User: The target is ribonuclease HII from Pseudomonadota.

Target sequence: MQPNLLFEKKYDEFVVAGIDEAGRGPLAGPVVACCAVLDQNNIAQGINDSKKLTKNQRQEIFNIIKNNVRYGIGIVDNEEIDQINILQATMQAMIIAYDDFVKKYNFSAQIILVDGNRNPFLNNQKFPLIVESKTIIKGDQKSLSIACASIIAKETRDQIMLDYHQKYPQYCFDQHAGYGTKKHLDKIKEFGICSIHRKTFQPIKTIIANQC

Starting minibinder: SEEEKRRQQKERAEKRIAELERHIDSLDDPEKAARKRAKVAELKKALESGVLGARAVQRQANRVPFE

Here is the predicted structure of the unmutated complex.
Amino acid sequence: MQPNLLFEKKYDEFVVAGIDEAGRGPLAGPVVACCAVLDQNNIAQGINDSKKLTKNQRQEIFNIIKNNVRYGIGIVDNEEIDQINILQATMQAMIIAYDDFVKKYNFSAQIILVDGNRNPFLNNQKFPLIVESKTIIKGDQKSLSIACASIIAKETRDQIMLDYHQKYPQYCFDQHAGYGTKKHLDKIKEFGICSIHRKTFQPIKTIIANQC
Amino acid sequence: SEEEKRRQQKERAEKRIAELERHIDSLDDPEKAARKRAKVAELKKALESGVLGARAVQRQANRVPFE
Repeated sequence: MQPNLLFEKKYDEFVVAGIDEAGRGPLAGPVVACCAVLDQNNIAQGINDSKKLTKNQRQEIFNIIKNNVRYGIGIVDNEEIDQINILQATMQAMIIAYDDFVKKYNFSAQIILVDGNRNPFLNNQKFPLIVESKTIIKGDQKSLSIACASIIAKETRDQIMLDYHQKYPQYCFDQHAGYGTKKHLDKIKEFGICSIHRKTFQPIKTIIANQC
Repeated sequence: SEEEKRRQQKERAEKRIAELERHIDSLDDPEKAARKRAKVAELKKALESGVLGARAVQRQANRVPFE
């Protein structure tokens, strides 16, 4: 199944944005959200569920879509994630991505399609230019707008983690992007945590508590 | 009511035109800005006169940033 424009076409008189995030699961680094608006007259081929694309395919598509998609980015770091939890941090990243889009283009999206089951845009007084917002379960498999946002969020976060690999090469962030792979956990055991580790996430929380 | 729905649609289109005018004021390319301003002025006139309905104005207005 491939994402399509059926959700977007229901709102043909409005500007429709898709929102998705990357990085809820990793033990290190930020959560990144993207708010993306497609030019429906100029849709890049091959936009698909980011989980179905190889890394090379995702990067190739990203380079194409960043030239014909308008988007905003929201980033919430590990320290804030530890303070407000990952659910709230993800919601905040989505709001920041929407605000970044509006500020960057001086132009609002009116219909917001949010991946998942939580909607950060329900307070109409905070978002007076939004006509309607809705959640779409597995939205990146259904909406091309959300699929684009998914790709952009993922590639943006992957670059951030590559940058952290330069600062902390001992953890191999270039390979696992902060996810709790065996390699990552072994490096934490060997070197301890660094400043970008999410101290409230398991198993890091238990590791810290048990160290002598 | 149908009459209240049409009023809301017109108010929404007017708000969008105002937003577009601010968007165009922020553009760096004066030739592109001039073309887009002319288009928005045309849409504003069409909305006021009723030549285009509010939903049609909204659809056309929303293409302006991409052109």

Advisor: All structures and outcomes here are computed predictions, with no experimental confirmation.

User: The first trial is Ala41Glu, in binder helix 2, where alanine has no steady target contact. Tell me what it does to predicted affinity.

Advisor: Lowers it sharply. The variant has no reliably predicted pose, and the contacts don't explain why.

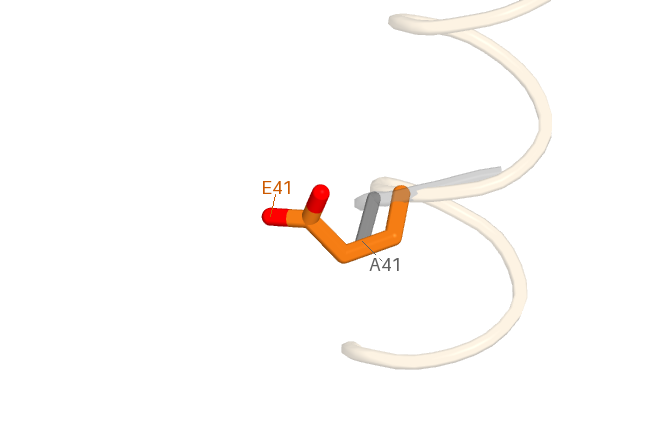
Ala41Glu, with the old side chain gray and the new orange; target residues, otherwise blue, are too distant to appear. Only one of the repeated predictions is pictured each time, with dashes for its possible hydrogen bonds; the discussion ignores those that don't recur across predictions.

User: Arg12 in binder helix 1 rests against target Phe14 and Val131. How would you describe the impact of Arg12Phe on binding?

Advisor: Positive, the prediction says. Phe12 keeps both partners and adds target Gln110 and Leu129, while binder Arg16 and Asn62 shift their hydrogen bonds. An aromatic ring probably suits this largely hydrophobic patch. This variant becomes the parent sequence, which changes only when a trial improves on it.

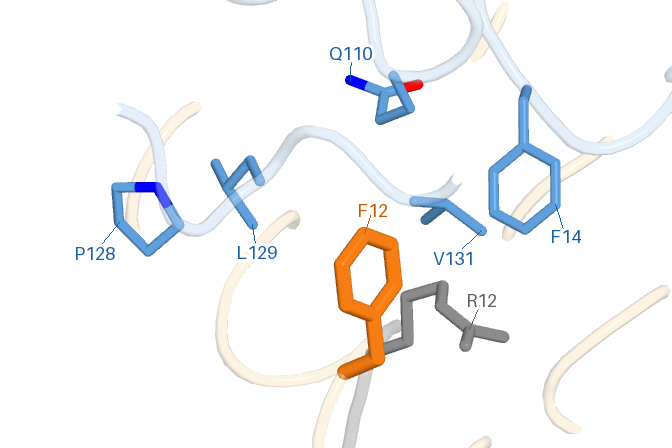
Arg12Phe beside target Phe14, Gln110, Leu129 and Val131.

User: Glu48 in binder helix 2 makes no lasting target contact. Would the Glu48Asp variant be a stronger or a weaker candidate for binding?

Advisor: Much weaker, as modelled. Asp48 makes none either, though hydrogen bonds rearrange elsewhere. Aspartate favors helices less than glutamate does, so it may unsettle the fold.

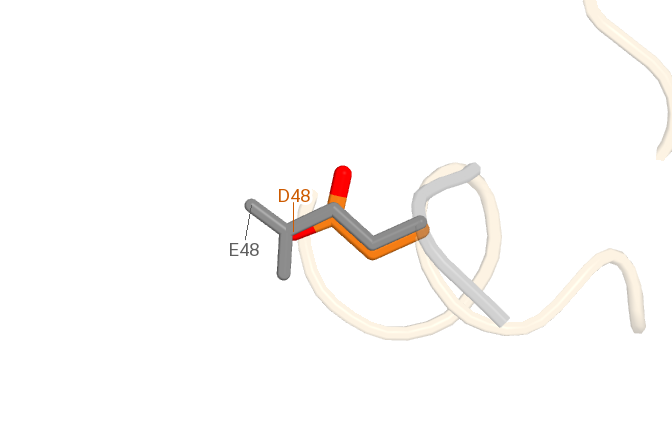
Glu48Asp, with no target residue near enough to draw.

User: Arg63 in binder helix 3 forms a salt bridge with target Asp39. Tell me what Arg63Asp does to expected affinity.

Advisor: Lowers it greatly, leaving no dependable pose. The charge reversal probably turns attraction to target Asp39 into repulsion.

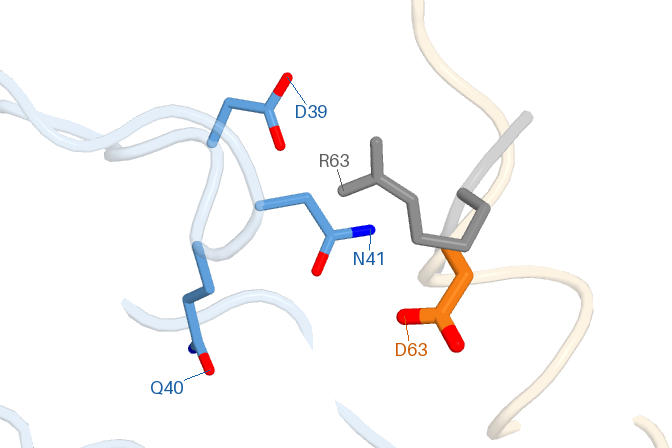
Arg63Asp overlaid on the parent's pose, near target Asp39, Gln40 and Asn41.

User: In binder helix 3, Arg55 pairs with target Glu13, while Arg59 pairs with target Asp12 and touches Glu13. How would you describe the impact of Arg55Glu with Arg59Phe?

Advisor: Strongly negative for predicted binding, and no convincing complex emerges. Removing two positive charges and adding a negative one likely suits this acidic loop poorly, though the swaps' effects can't be separated here.

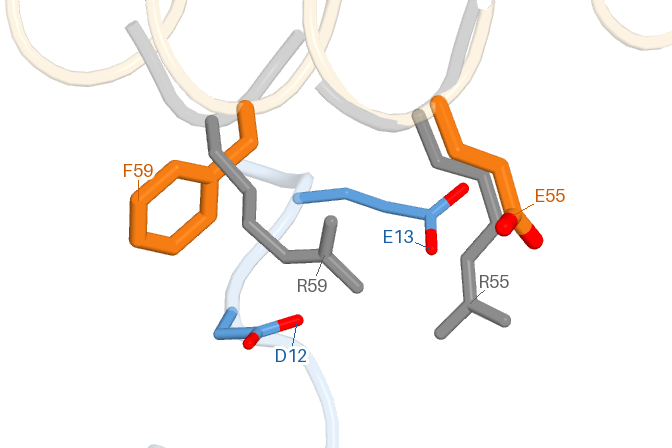
Arg55Glu and Arg59Phe overlaid on the parent's pose, beside target Asp12 and Glu13.

User: Ala18 in binder helix 1 has no regular target partner. Would Ala18Ser make a stronger or a weaker candidate?

Advisor: Weaker, by prediction. Serine gains no partner, and binder Phe12 and Glu19 lose touch with target Leu129. Its lower helix preference may disturb how those residues are presented.

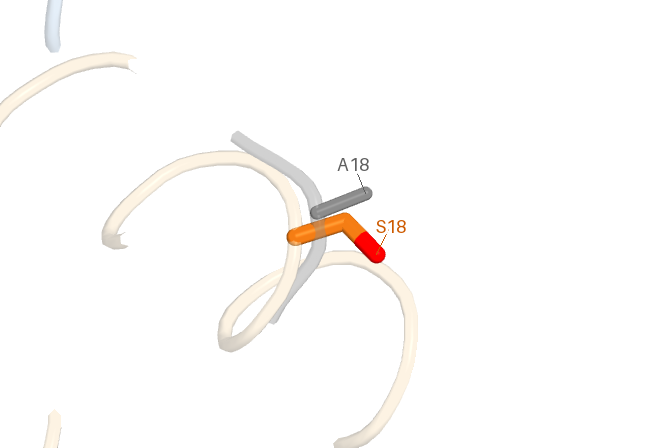
Ala18Ser, with no target residue within drawing distance.

User: Binder Asn62, in helix 3, hydrogen-bonds to the target backbone at Asp12, Phe14 and Val15, and leans on Phe14. Its neighbor Arg63 pairs with target Asp39. Tell me what Asn62Glu with Arg63Met does to computed affinity.

Advisor: Lowers it steeply, with no trustworthy placement of the binder. Together the swaps remove a salt bridge and put negative charge by an acidic loop; either could be responsible.

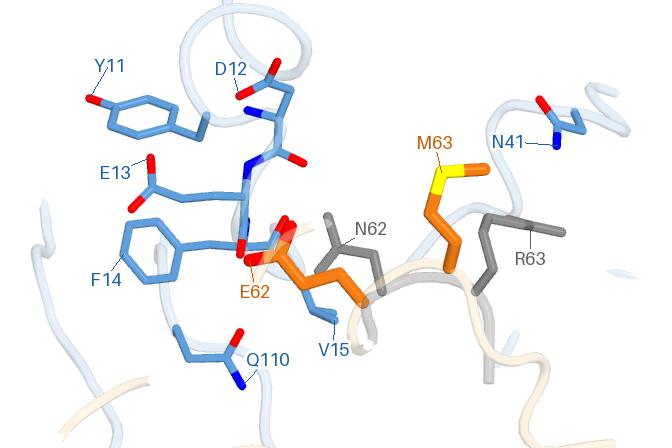
Asn62Glu and Arg63Met overlaid on the parent's pose, near target Asp12, Glu13, Phe14, Val15 and Asn41.

User: Binder Arg59 and Asn62 both hold that target loop, through the Asp12 salt bridge and backbone hydrogen bonds respectively. How would you describe the impact of Arg59Tyr with Asn62Ser?

Advisor: Very negative for modelled binding; the pose becomes uncertain. Tyrosine lacks the charge and serine may be too short for those bonds, but neither swap is tested alone.

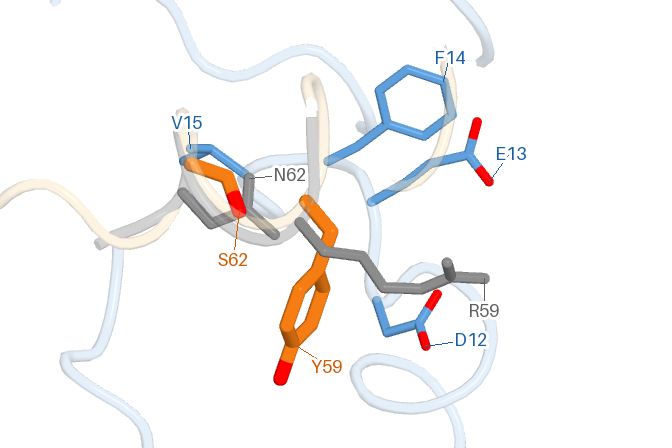
Arg59Tyr and Asn62Ser overlaid on the parent's pose, beside target Asp12, Glu13, Phe14 and Val15.

User: Arg55Phe changes only the binder's salt-bridge partner for target Glu13. Is that a stronger or a weaker candidate?

Advisor: Far weaker, the prediction suggests, with no clear docking arrangement. This single swap points to a need for positive charge beside target Glu13, which a hydrophobic ring cannot supply.

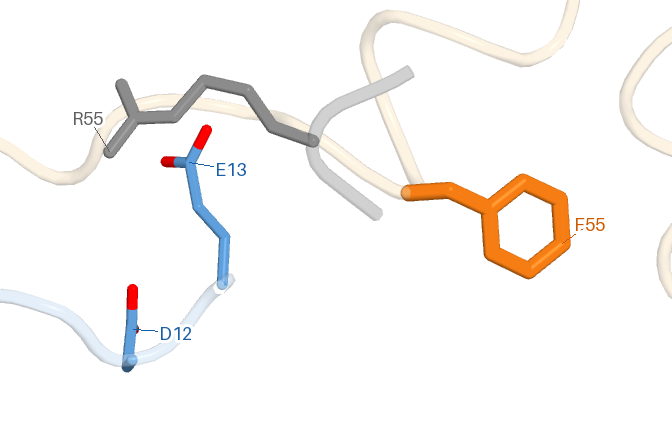
Arg55Phe overlaid on the parent's pose, next to target Asp12 and Glu13.

User: Phe66, near the end of binder helix 3, lies against target Val37, Asp39 and Arg70. Tell me what Phe66Asn does to predicted affinity.

Advisor: Lowers it substantially, and the binder can't be placed reliably. A small polar amide probably cannot cover the surface that the ring does.

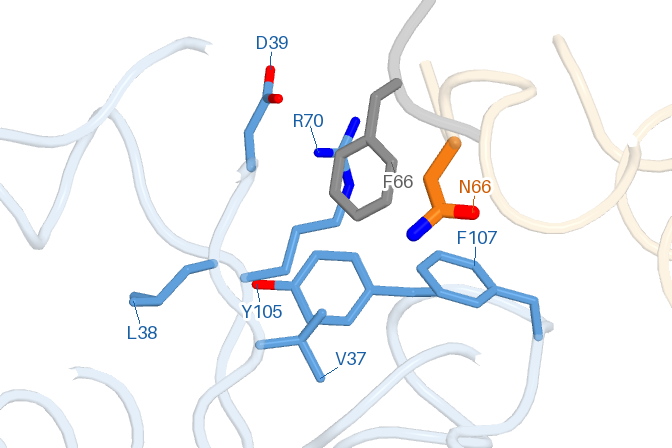
Phe66Asn overlaid on the parent's pose, near target Val37, Leu38, Asp39 and Arg70.

User: Next door, binder Pro65 touches target Phe107, and its backbone hydrogen-bonds to target Arg70. How would you describe the impact of Pro65Gln?

Advisor: Heavily negative for expected binding, without a credible pose. Polar glutamine may be a poor match for the aromatic surface of target Phe107.

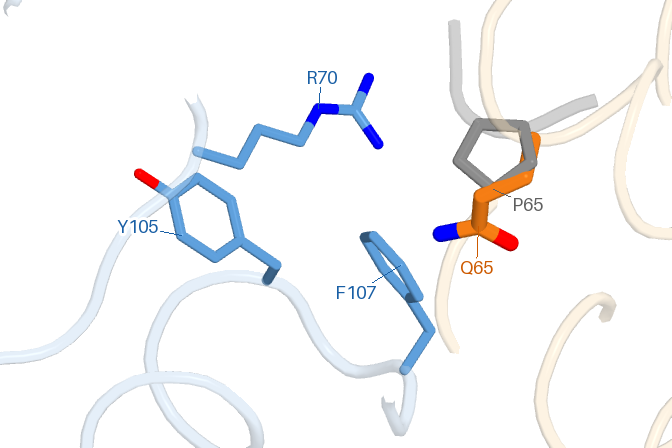
Pro65Gln beside target Arg70, Tyr105 and Phe107.

User: Phe66Tyr adds a hydroxyl to the binder ring that meets target Val37, Asp39 and Arg70. Stronger candidate or weaker?

Advisor: Much weaker, as computed, and again the pose is unresolved. The site may lack room for the hydroxyl, or bury it without a hydrogen-bond partner.

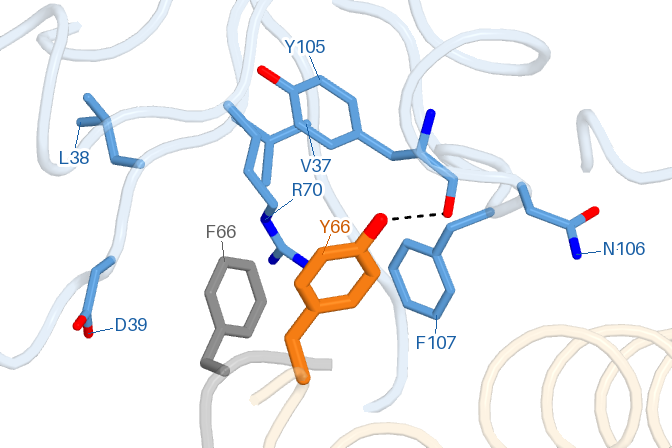
Phe66Tyr among target Val37, Leu38, Asp39 and Arg70.

User: The next trial combines Glu42Ala, at a binder helix 2 position without steady target contact, and Pro65Phe, where proline meets target Arg70 and Phe107. Tell me what the pair does to modelled affinity.

Advisor: Raises it greatly. Ala42 stays out of the interface, while Phe65 loses the backbone hydrogen bond but nestles against target Arg70, Tyr105 and Phe107. Elsewhere, binder Arg16 gains target Phe107 and Ser108, and binder Phe12 releases target Phe14 and Gln110. Aromatic packing is a plausible reason, though helix-friendly alanine could also contribute, and neither swap is isolated. Both join Arg12Phe in the parent sequence.

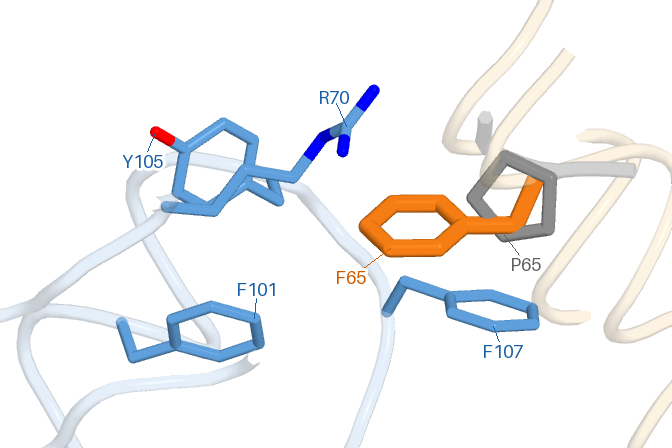
Pro65Phe with target Arg70, Phe101, Tyr105 and Phe107.

User: Glu19 in binder helix 1 touches target Phe107 and hydrogen-bonds to Ser108. Binder Phe66 now contacts target Val15, Val37, Leu38 and Asp39, its backbone bonding to Arg70. How would you describe the impact of Glu19Asp with Phe66Asp?

Advisor: Severely negative for predicted binding. Asp19 keeps target Phe107 but loses Ser108, and Asp66 only grazes target Asp39 and Arg70. Binder Arg63 also loses its salt bridge. Shorter reach at one site and lost hydrophobic packing at the other may both matter.

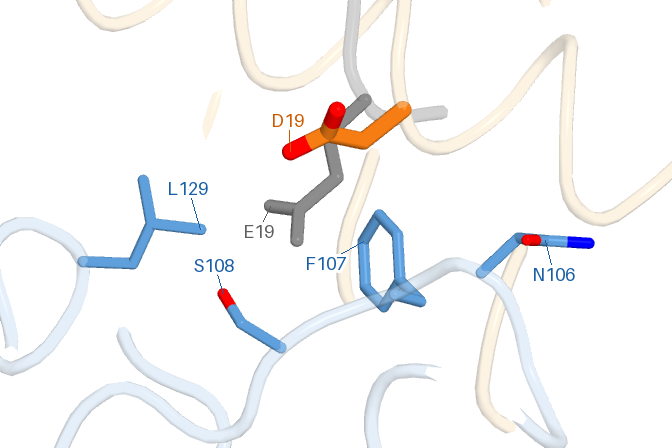
Glu19Asp near target Asn106, Phe107, Ser108 and Leu129.

User: Glu19Thr with Phe66Ile alters those same binder contacts, around target Ser108 and Val37. Would this candidate be stronger or weaker?

Advisor: Far weaker in the prediction, with no well-defined complex. Threonine may not reach target Ser108, and isoleucine, though hydrophobic, may not replace a flat ring. Their separate costs are unknown.

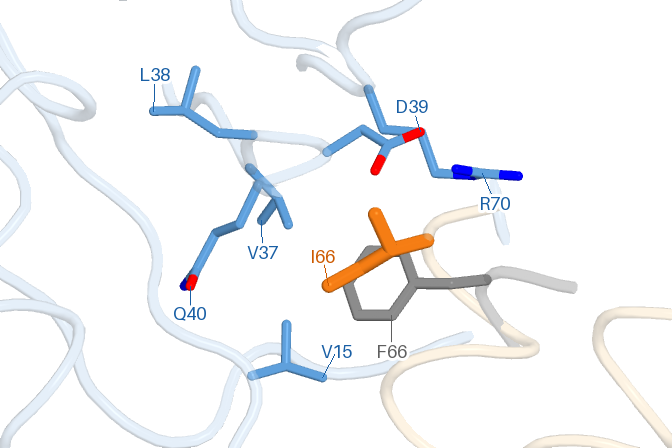
Phe66Ile beside target Val15, Val37, Leu38, Asp39 and Arg70.

User: Gln58 in binder helix 3 touches target Phe14 and hydrogen-bonds to Gln110, while binder Phe66 covers the patch around target Val37. Tell me what Gln58Met with Phe66Gln does to expected affinity.

Advisor: Lowers it. Met58 lies against target Glu13 and Phe14 without the Gln110 bond, and Gln66 trades the ring's packing for a hydrogen bond to the backbone of target Leu38. Binder Arg55 gains a salt bridge to target Asp12, but binder Arg63 loses its own, and binder Lys32 and Lys36 approach the similarly charged target Arg70. The new contacts apparently don't repay the combined losses.

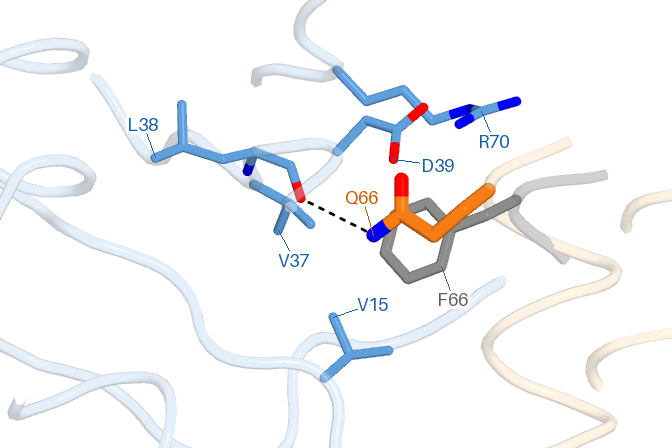
Phe66Gln near target Val15, Val37, Leu38, Asp39 and Arg70.

User: Binder Glu19 engages target Phe107 and Ser108, and binder Phe65 meets target Arg70, Tyr105 and Phe107. How would you describe the impact of Glu19Trp with Phe65Gly?

Advisor: Deeply negative for computed binding, with no reliable pose. Glycine removes the ring and may loosen the helix, while bulky tryptophan probably disrupts the bonds to target Ser108. Either could account for it.

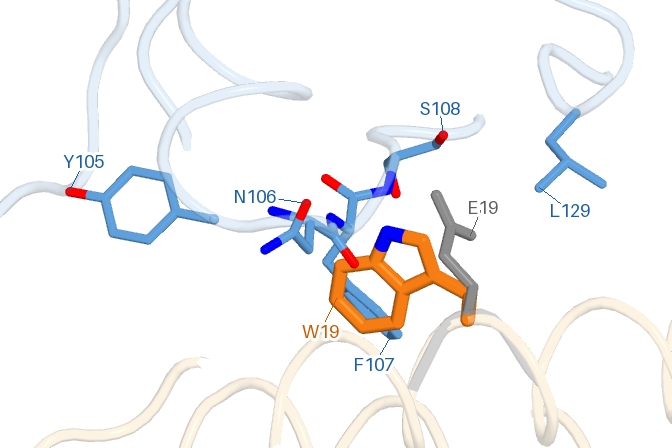
Glu19Trp overlaid on the parent's pose, near target Asn106, Phe107, Ser108 and Leu129.

User: Which design is best overall?

Advisor: The one carrying Arg12Phe, Glu42Ala and Pro65Phe. It is predicted to bind far better than the starting design, and its interface is modelled with confidence.

Final sequence: SEEEKRRQQKEFAEKRIAELERHIDSLDDPEKAARKRAKVAALKKALESGVLGARAVQRQANRVFFE

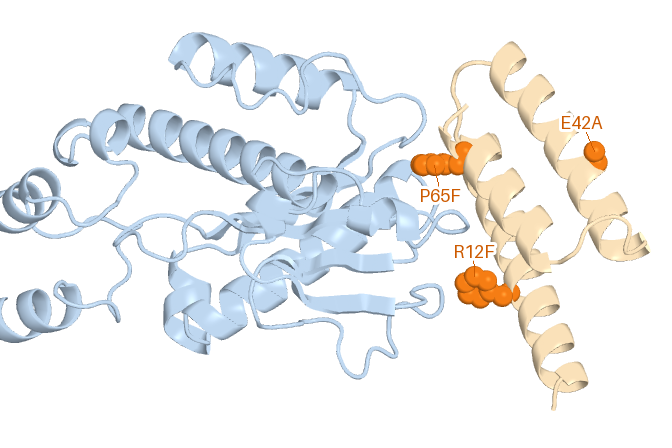
The final complex, with the target pale blue, the binder pale orange and the changed side chains as orange spheres.

User: What does this target want from a binder?

Advisor: The predictions favor an interface built from binder helices 1 and 3, with three phenylalanines on largely hydrophobic surfaces: position 12 against target Leu129 and Val131, position 65 against target Tyr105 and Phe107, and position 66 against target Val15, Val37 and Leu38. The gain at 65 is seen only alongside Glu42Ala.

They also favor binder arginines at 55, 59 and 63, facing target Glu13, Asp12 and Asp39 respectively. Hydrogen bonds complete the site, from binder Arg16 and Glu19 to target Ser108, and from binder Gln58 and Asn62 to target Gln110.

They disfavor removing those positive charges, putting glutamine at 65, or replacing binder Phe66, even with tyrosine. Positions outside the interface need care too, since Ala18Ser, Ala41Glu and Glu48Asp each weaken predicted binding.